Researcher: A phenylalanine, flanked by a proline and a histidine in a loop, stands out in this site on a response regulator from Polymorphobacter. The binder is a nanobody, numbered sequentially along its chain rather than by an antibody scheme.

Target: MENIVPNATTILVVDDEALIADMVCDALTDSGFEVVVANDGGEALSMIAMNPHIHALVTDINMGAGADGWHVARCAREACPCIPVVYTTGGAAHEWVRHGVNGSILVVKPFHVDRIVSALNQLLNGLPTTH

Starting nanobody: QVQLVETGGGLVQPGGSLRLSCTASGFTFSEFYMTWYRQAPGKQRELVAVINTSGSKTNYTDSVRGRFTISRDNTKNMVYLQMNSLKPEDTAVYYCNVMESDSWGQGTQVTVSS

This is the structural model for those sequences.
Amino acid sequence: MENIVPNATTILVVDDEALIADMVCDALTDSGFEVVVANDGGEALSMIAMNPHIHALVTDINMGAGADGWHVARCAREACPCIPVVYTTGGAAHEWVRHGVNGSILVVKPFHVDRIVSALNQLLNGLPTTH
Amino acid sequence: QVQLVETGGGLVQPGGSLRLSCTASGFTFSEFYMTWYRQAPGKQRELVAVINTSGSKTNYTDSVRGRFTISRDNTKNMVYLQMNSLKPEDTAVYYCNVMESDSWGQGTQVTVSS
């Protein structure tokens, strides 16, 4: 007897530090997600444009020259207006209040990797982000 | 609150080995990924290695892959860097860190010269 395997939820992870992106990817994969990785904002924007089945975005904010995580998230929301967004940052949370897309969650570094997983599950299950 | 103390650096000949140690306190060590960074004179600090919470998964920058091994002991709150086949370009101050935090120790100097 063969069970139908549900489609995995696909997460786009954007971080210009490839070693960190790979480790986050491994942790998300271990939690049951499919993961695609972009190492800069331009690559992330290309993946968003070419892959309509990205279900959530995890993005670092500061990625050197080019598009930053604020820009990537806005473009993702233009393609999919309700796409869950988790930002990761080492900076102050006040910029997130001003620039973060509605309903996003901010995970401040240093982070417990479980907090990224918890944030994704909260957003993907439709739970309120007001807490 | 986070405190990181690096030891084990020294002067070594090319091809030699060193084992660096880092004692961590001020956080629940076993819940966080740990990293090693290095900084050569006049250069920016660069990430060298990362290890997950259990130590089951690791990653390395290309210039050290196959030569350096990161490990951890969650019972002792320690992270290690075994450095083999050392080259002069490995000369730097080495720092451990809790995944991308702003809390740094004094580091430990590694000098590779003939």

How do the two fit together?

Modeller: The structures and outcomes here are all computed, and no affinity is measured. That phenylalanine is the target's F111, in a loop running from K109 to H112, which the nanobody's CDR1 and CDR3 cover. CDR2 lies against a target helix carrying L19, I20, M23 and D30. The site also includes the target's acidic D15, D16, E17 and D60.

Researcher: What does N52→G do in the nanobody's CDR2?

Modeller: Predicted affinity decreases. N52 only grazes the target's M23, and with glycine there is no reliable model of the complex. So slight a contact hardly explains the loss, though glycine may loosen the loop. The starting sequence remains the best design so far.

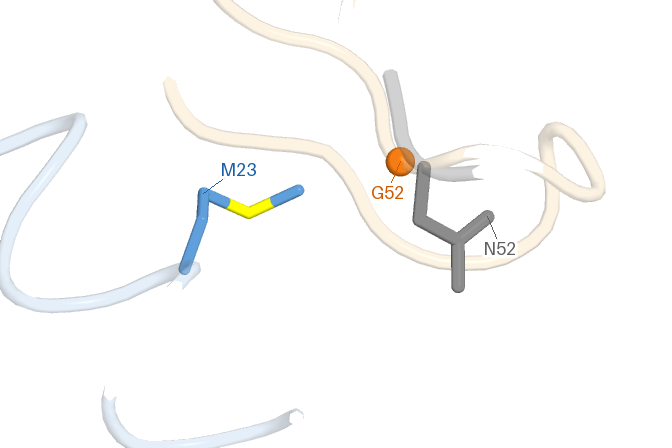
N52→G near the target's M23, with the old side chain in gray, the new one in orange and target residues in blue. Each close-up shows one of several predicted models, with close polar atoms joined by dashes; some don't hold up in repeat predictions, and the text doesn't count them.

Researcher: How about T58→E in CDR2 together with S101→A in CDR3?

Modeller: Predicted affinity is essentially unchanged. Position 58 brushes the target's M23 as either residue, and alanine rests on the target's P110 as serine does. Elsewhere, the nanobody's E31 loses its hydrogen bond to the target's H112. The pair seems tolerated, but neither substitution is kept.

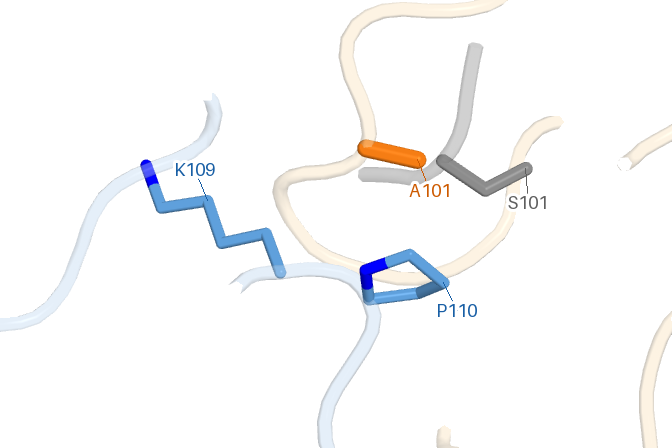
S101→A beside the target's K109 and P110.

Researcher: And N59→D, in CDR2?

Modeller: The modelled interaction gets weaker. N59 lies against the target's L19 and M23, whereas the aspartate mutant cannot be placed with confidence. The two side chains have nearly the same shape, so charge is the likely cause: a carboxylate is costly to bury against hydrophobic residues, and the target's D22 is nearby. N59 stays.

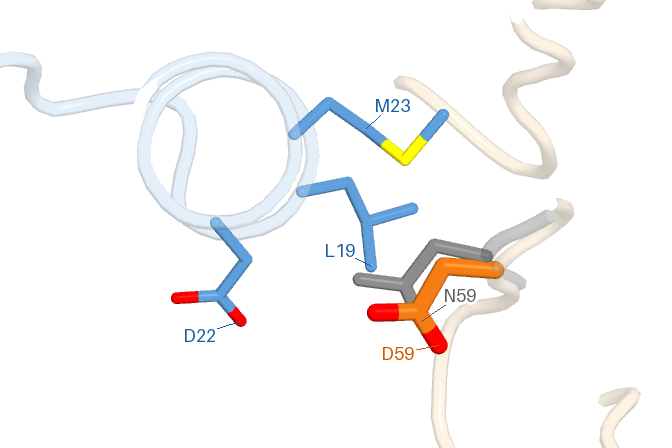
N59→D with the target's L19, D22 and M23.

Researcher: What happens with M99→E and S101→P, both in CDR3?

Modeller: This mutant is expected to be a much weaker binder. Originally M99 nestles against the target's I20 and F111, and S101 against P110. After the change, no dependable pose emerges. Glutamate would put a charge on a greasy patch, and proline could distort the loop, but their effects cannot be separated. Both are discarded.

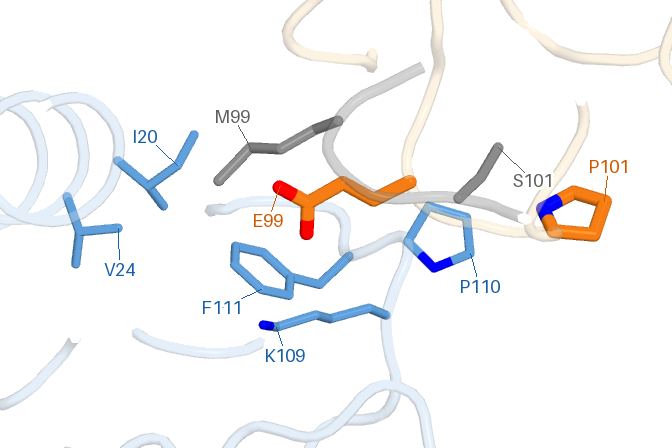
M99→E and S101→P, laid onto the earlier design's pose, with the target's I20, V24, K109, P110 and F111.

Researcher: What about K57→V in CDR2?

Modeller: Predicted affinity drops sharply. K57 forms a salt bridge with the target's D30, and the valine mutant has no convincing bound arrangement. Valine is short and uncharged, so it cannot replace that pairing, which may help anchor CDR2 on the helix. The lysine is retained.

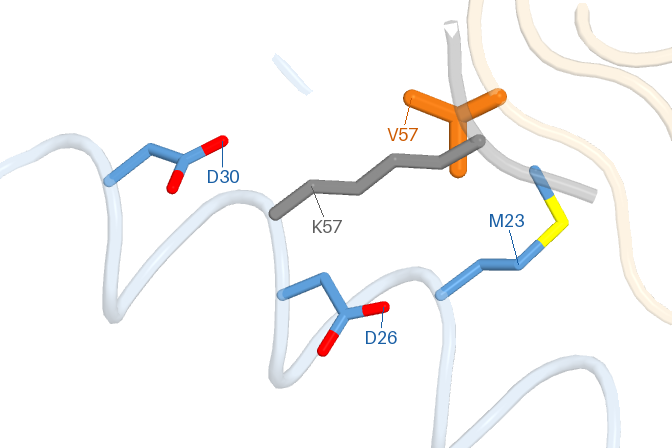
K57→V facing the target's M23, D26 and D30.

Researcher: How does E100→G fare in CDR3?

Modeller: It is predicted to boost binding. E100 packs against the target's I20 and K109 and forms a salt bridge with K109, but it also brings a negative charge close to the target's D15. Glycine gives up these interactions and only skims K109 and P110. Plausibly, the repulsion costs more than the bridge and packing repay, so a salt bridge has to be judged with its neighbours. This mutant becomes the best design so far.

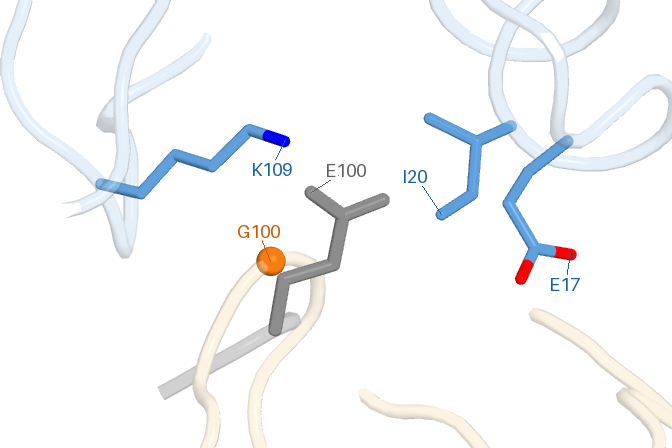
E100→G with the target's E17, I20 and K109.

Researcher: With G100 in place, what does V50→M do in CDR2?

Modeller: The modelled interaction becomes far weaker. V50 sits against the target's L19 and M23, and methionine leaves the binding pose uncertain. Both residues are hydrophobic, which suggests a problem of shape: the longer chain may not fit where compact valine does. V50 stays.

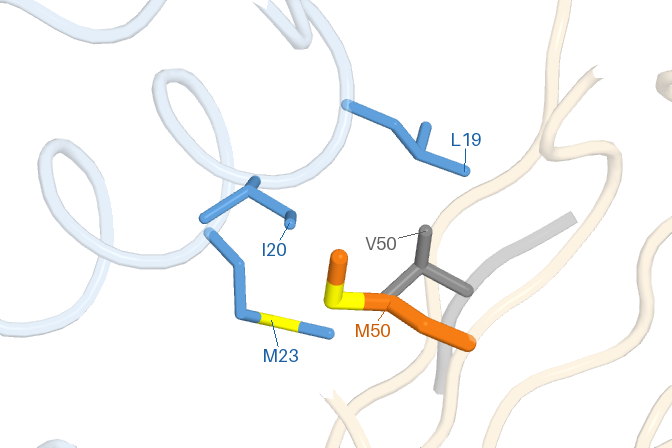
V50→M against the target's L19, I20 and M23.

Researcher: And F32→I, in CDR1?

Modeller: Predicted affinity is much lower. In the best design so far, F32 lies across the target's P110, F111 and H112. With isoleucine, the complex has no trustworthy model. All of those target side chains are rings, and a flat aromatic face probably suits them better than a branched aliphatic group. The substitution is dropped.

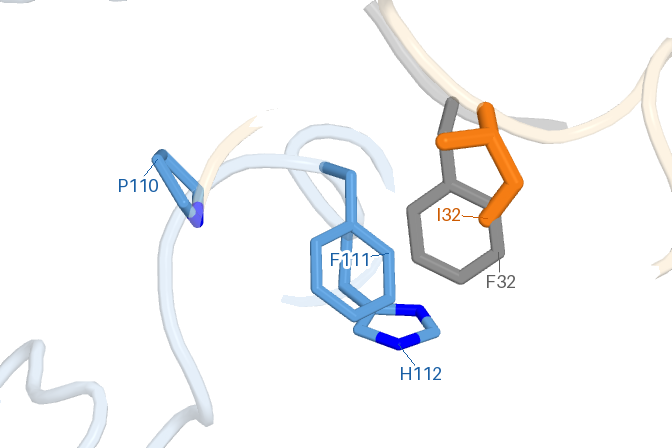
F32→I beside the target's P110, F111 and H112.

Researcher: What comes of F32→Y in CDR1 with V98→R in CDR3?

Modeller: Predicted affinity increases. Tyrosine preserves the packing on the target's P110, F111 and H112 and adds a hydrogen bond to H112. Arginine leans on P110, as valine does. The new bond is an appealing explanation, but the substitutions arrive together, so neither can take the credit alone. The best design so far now carries Y32, R98 and G100.

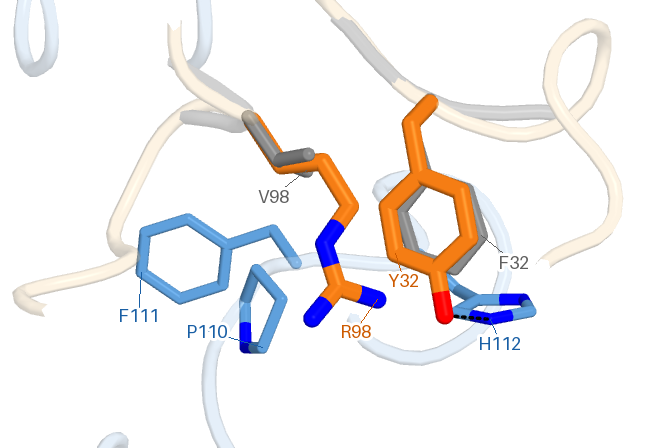
F32→Y and V98→R with the target's P110, F111 and H112.

Researcher: How about Y32→P and Y33→E, side by side in CDR1?

Modeller: Together they are predicted to diminish binding greatly. Y32 covers the target's P110 to H112 and hydrogen-bonds to H112, while Y33 rests on the target's M23 and V113. The mutant yields no credible pose. It loses both aromatic rings, constrains the backbone and brings a charge to a hydrophobic surface, and any of these could be responsible. Both tyrosines remain.

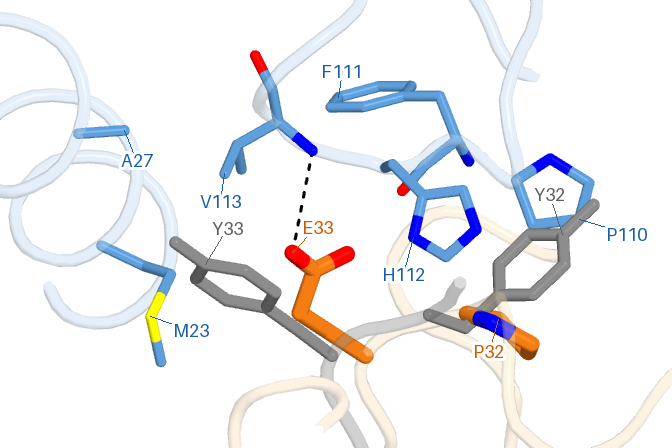
Y32→P and Y33→E with the target's M23, A27, P110, F111, H112 and V113.

Researcher: What about K57→R in CDR2, with R98→V restoring the original CDR3 residue?

Modeller: The expected result is a weaker binder. Arginine at 57 keeps the salt bridge to the target's D30, and also packs against and pairs with D26. Position 98 touches the target's P110 either way. The contacts look richer, so they do not explain the decline. R98 may contribute more than its packing suggests, or R57 may carry a hidden cost. K57 and R98 are kept.

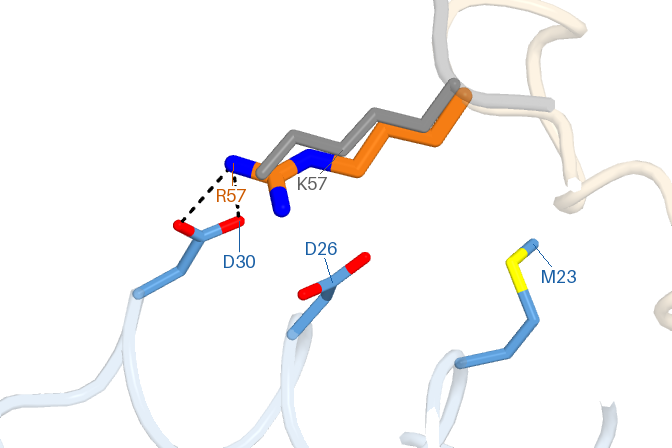
K57→R with the target's M23, D26 and D30.

Researcher: What do Y32→N and Y33→R do in CDR1?

Modeller: Predicted affinity falls steeply. The tyrosines span the target's P110 to V113 and reach M23, whereas this mutant finds no well-defined position on the target. Asparagine and arginine can both make hydrogen bonds, but that seems a poor substitute for broad aromatic packing. Again the two positions change together, so the loss belongs to the pair, and neither is carried forward.

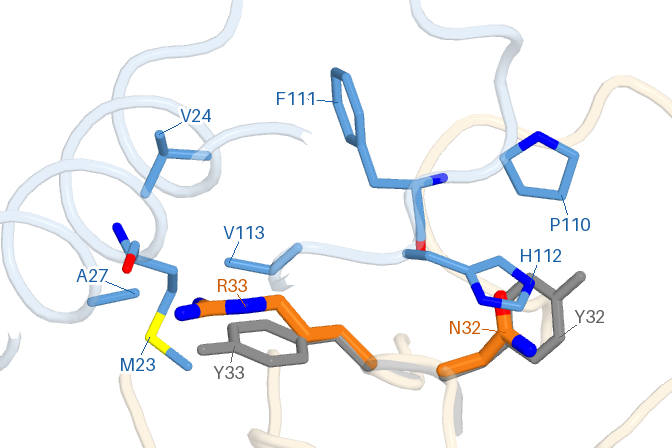
Y32→N and Y33→R, laid onto the earlier design's pose, with the target's M23, V24, A27, P110, F111, H112 and V113.

Researcher: And V50→L, in CDR2?

Modeller: The modelled interaction is much weaker. Leucine keeps valine's contacts with the target's L19 and M23 and reaches I20 too, so lost contacts are not the reason. Taken with the methionine mutant, this suggests that the position suits a small, beta-branched side chain, and that extra bulk may disturb how the surfaces meet. Valine is retained.

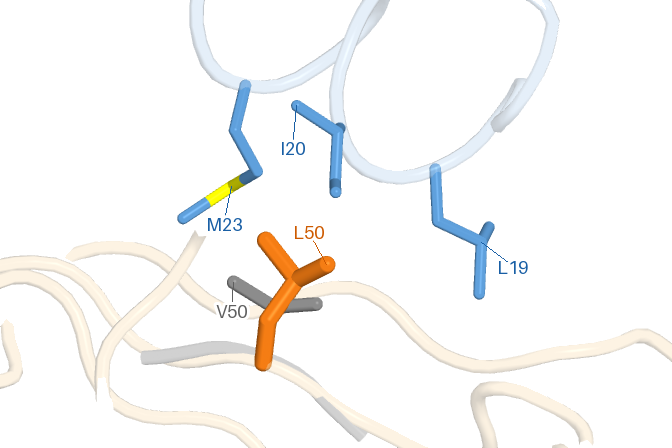
V50→L against the target's L19, I20 and M23.

Researcher: How does its neighbour respond to I51→F?

Modeller: Predicted affinity decreases greatly. Both isoleucine and phenylalanine make only glancing contact with the target's M23, so the interface offers no explanation. This position usually points into a nanobody's core, where a larger ring might displace CDR2. I51 stays.

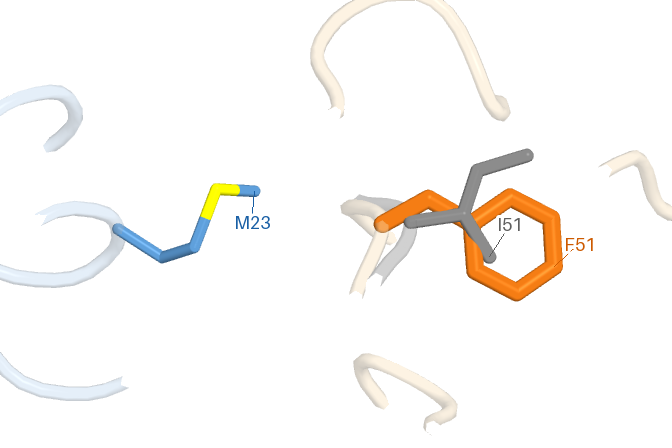
I51→F near the target's M23.

Researcher: What does G100→R do in CDR3?

Modeller: The modelled interaction gets stronger. Where glycine hardly meets the target's K109 and P110, arginine forms salt bridges with the target's D15, D16 and D60 and packs against I20, K109 and F111. The nanobody's framework residue L47 also regains contact with the target's E17. Arginine does sit near the like charge of K109, but the acidic cluster appears to outweigh that. The progression from glutamate through glycine to arginine fits a pocket that prefers positive charge. R100 is kept.

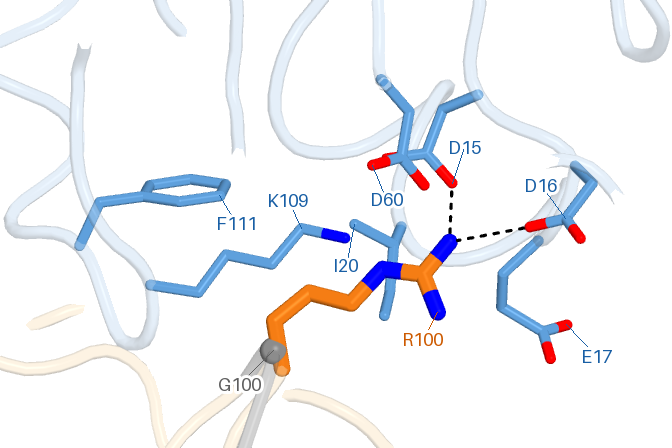
G100→R with the target's D15, D16, E17, I20, D60, K109 and F111.

Researcher: Which design is best overall?

Modeller: The one that differs from the start by F32→Y, V98→R and E100→R. Its predicted affinity is far higher than the starting nanobody's, although the modelled interface is only moderately certain.

Final nanobody: QVQLVETGGGLVQPGGSLRLSCTASGFTFSEYYMTWYRQAPGKQRELVAVINTSGSKTNYTDSVRGRFTISRDNTKNMVYLQMNSLKPEDTAVYYCNRMRSDSWGQGTQVTVSS

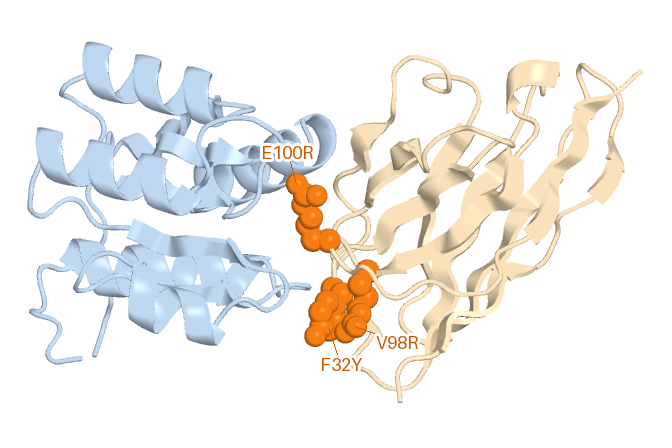
The whole final complex, with the target in pale blue, the nanobody in pale orange and the side chains that differ from the start as orange spheres.

Researcher: So what does this target want from a binder?

Modeller: The predictions favor a long, positive side chain at nanobody position 100, reaching the target's D15, D16 and D60, and a lysine at 57 opposite D30. They favor an aromatic ring at 32 over the target's P110, F111 and H112, with tyrosine there and arginine at 98 supported as a pair. The target's hydrophobic I20, M23, F111 and V113 are covered by the nanobody's Y33, compact V50, neutral N59 and M99, though the evidence for Y33 and M99 comes only from double mutants.

They disfavor negative charge at 100 or 59, bulkier residues at 50 or 51, glycine at 52, valine at 57 and loss of the CDR1 aromatic rings. Extra contacts alone do not ensure higher predicted affinity: each side chain also has to suit the charge and space around it.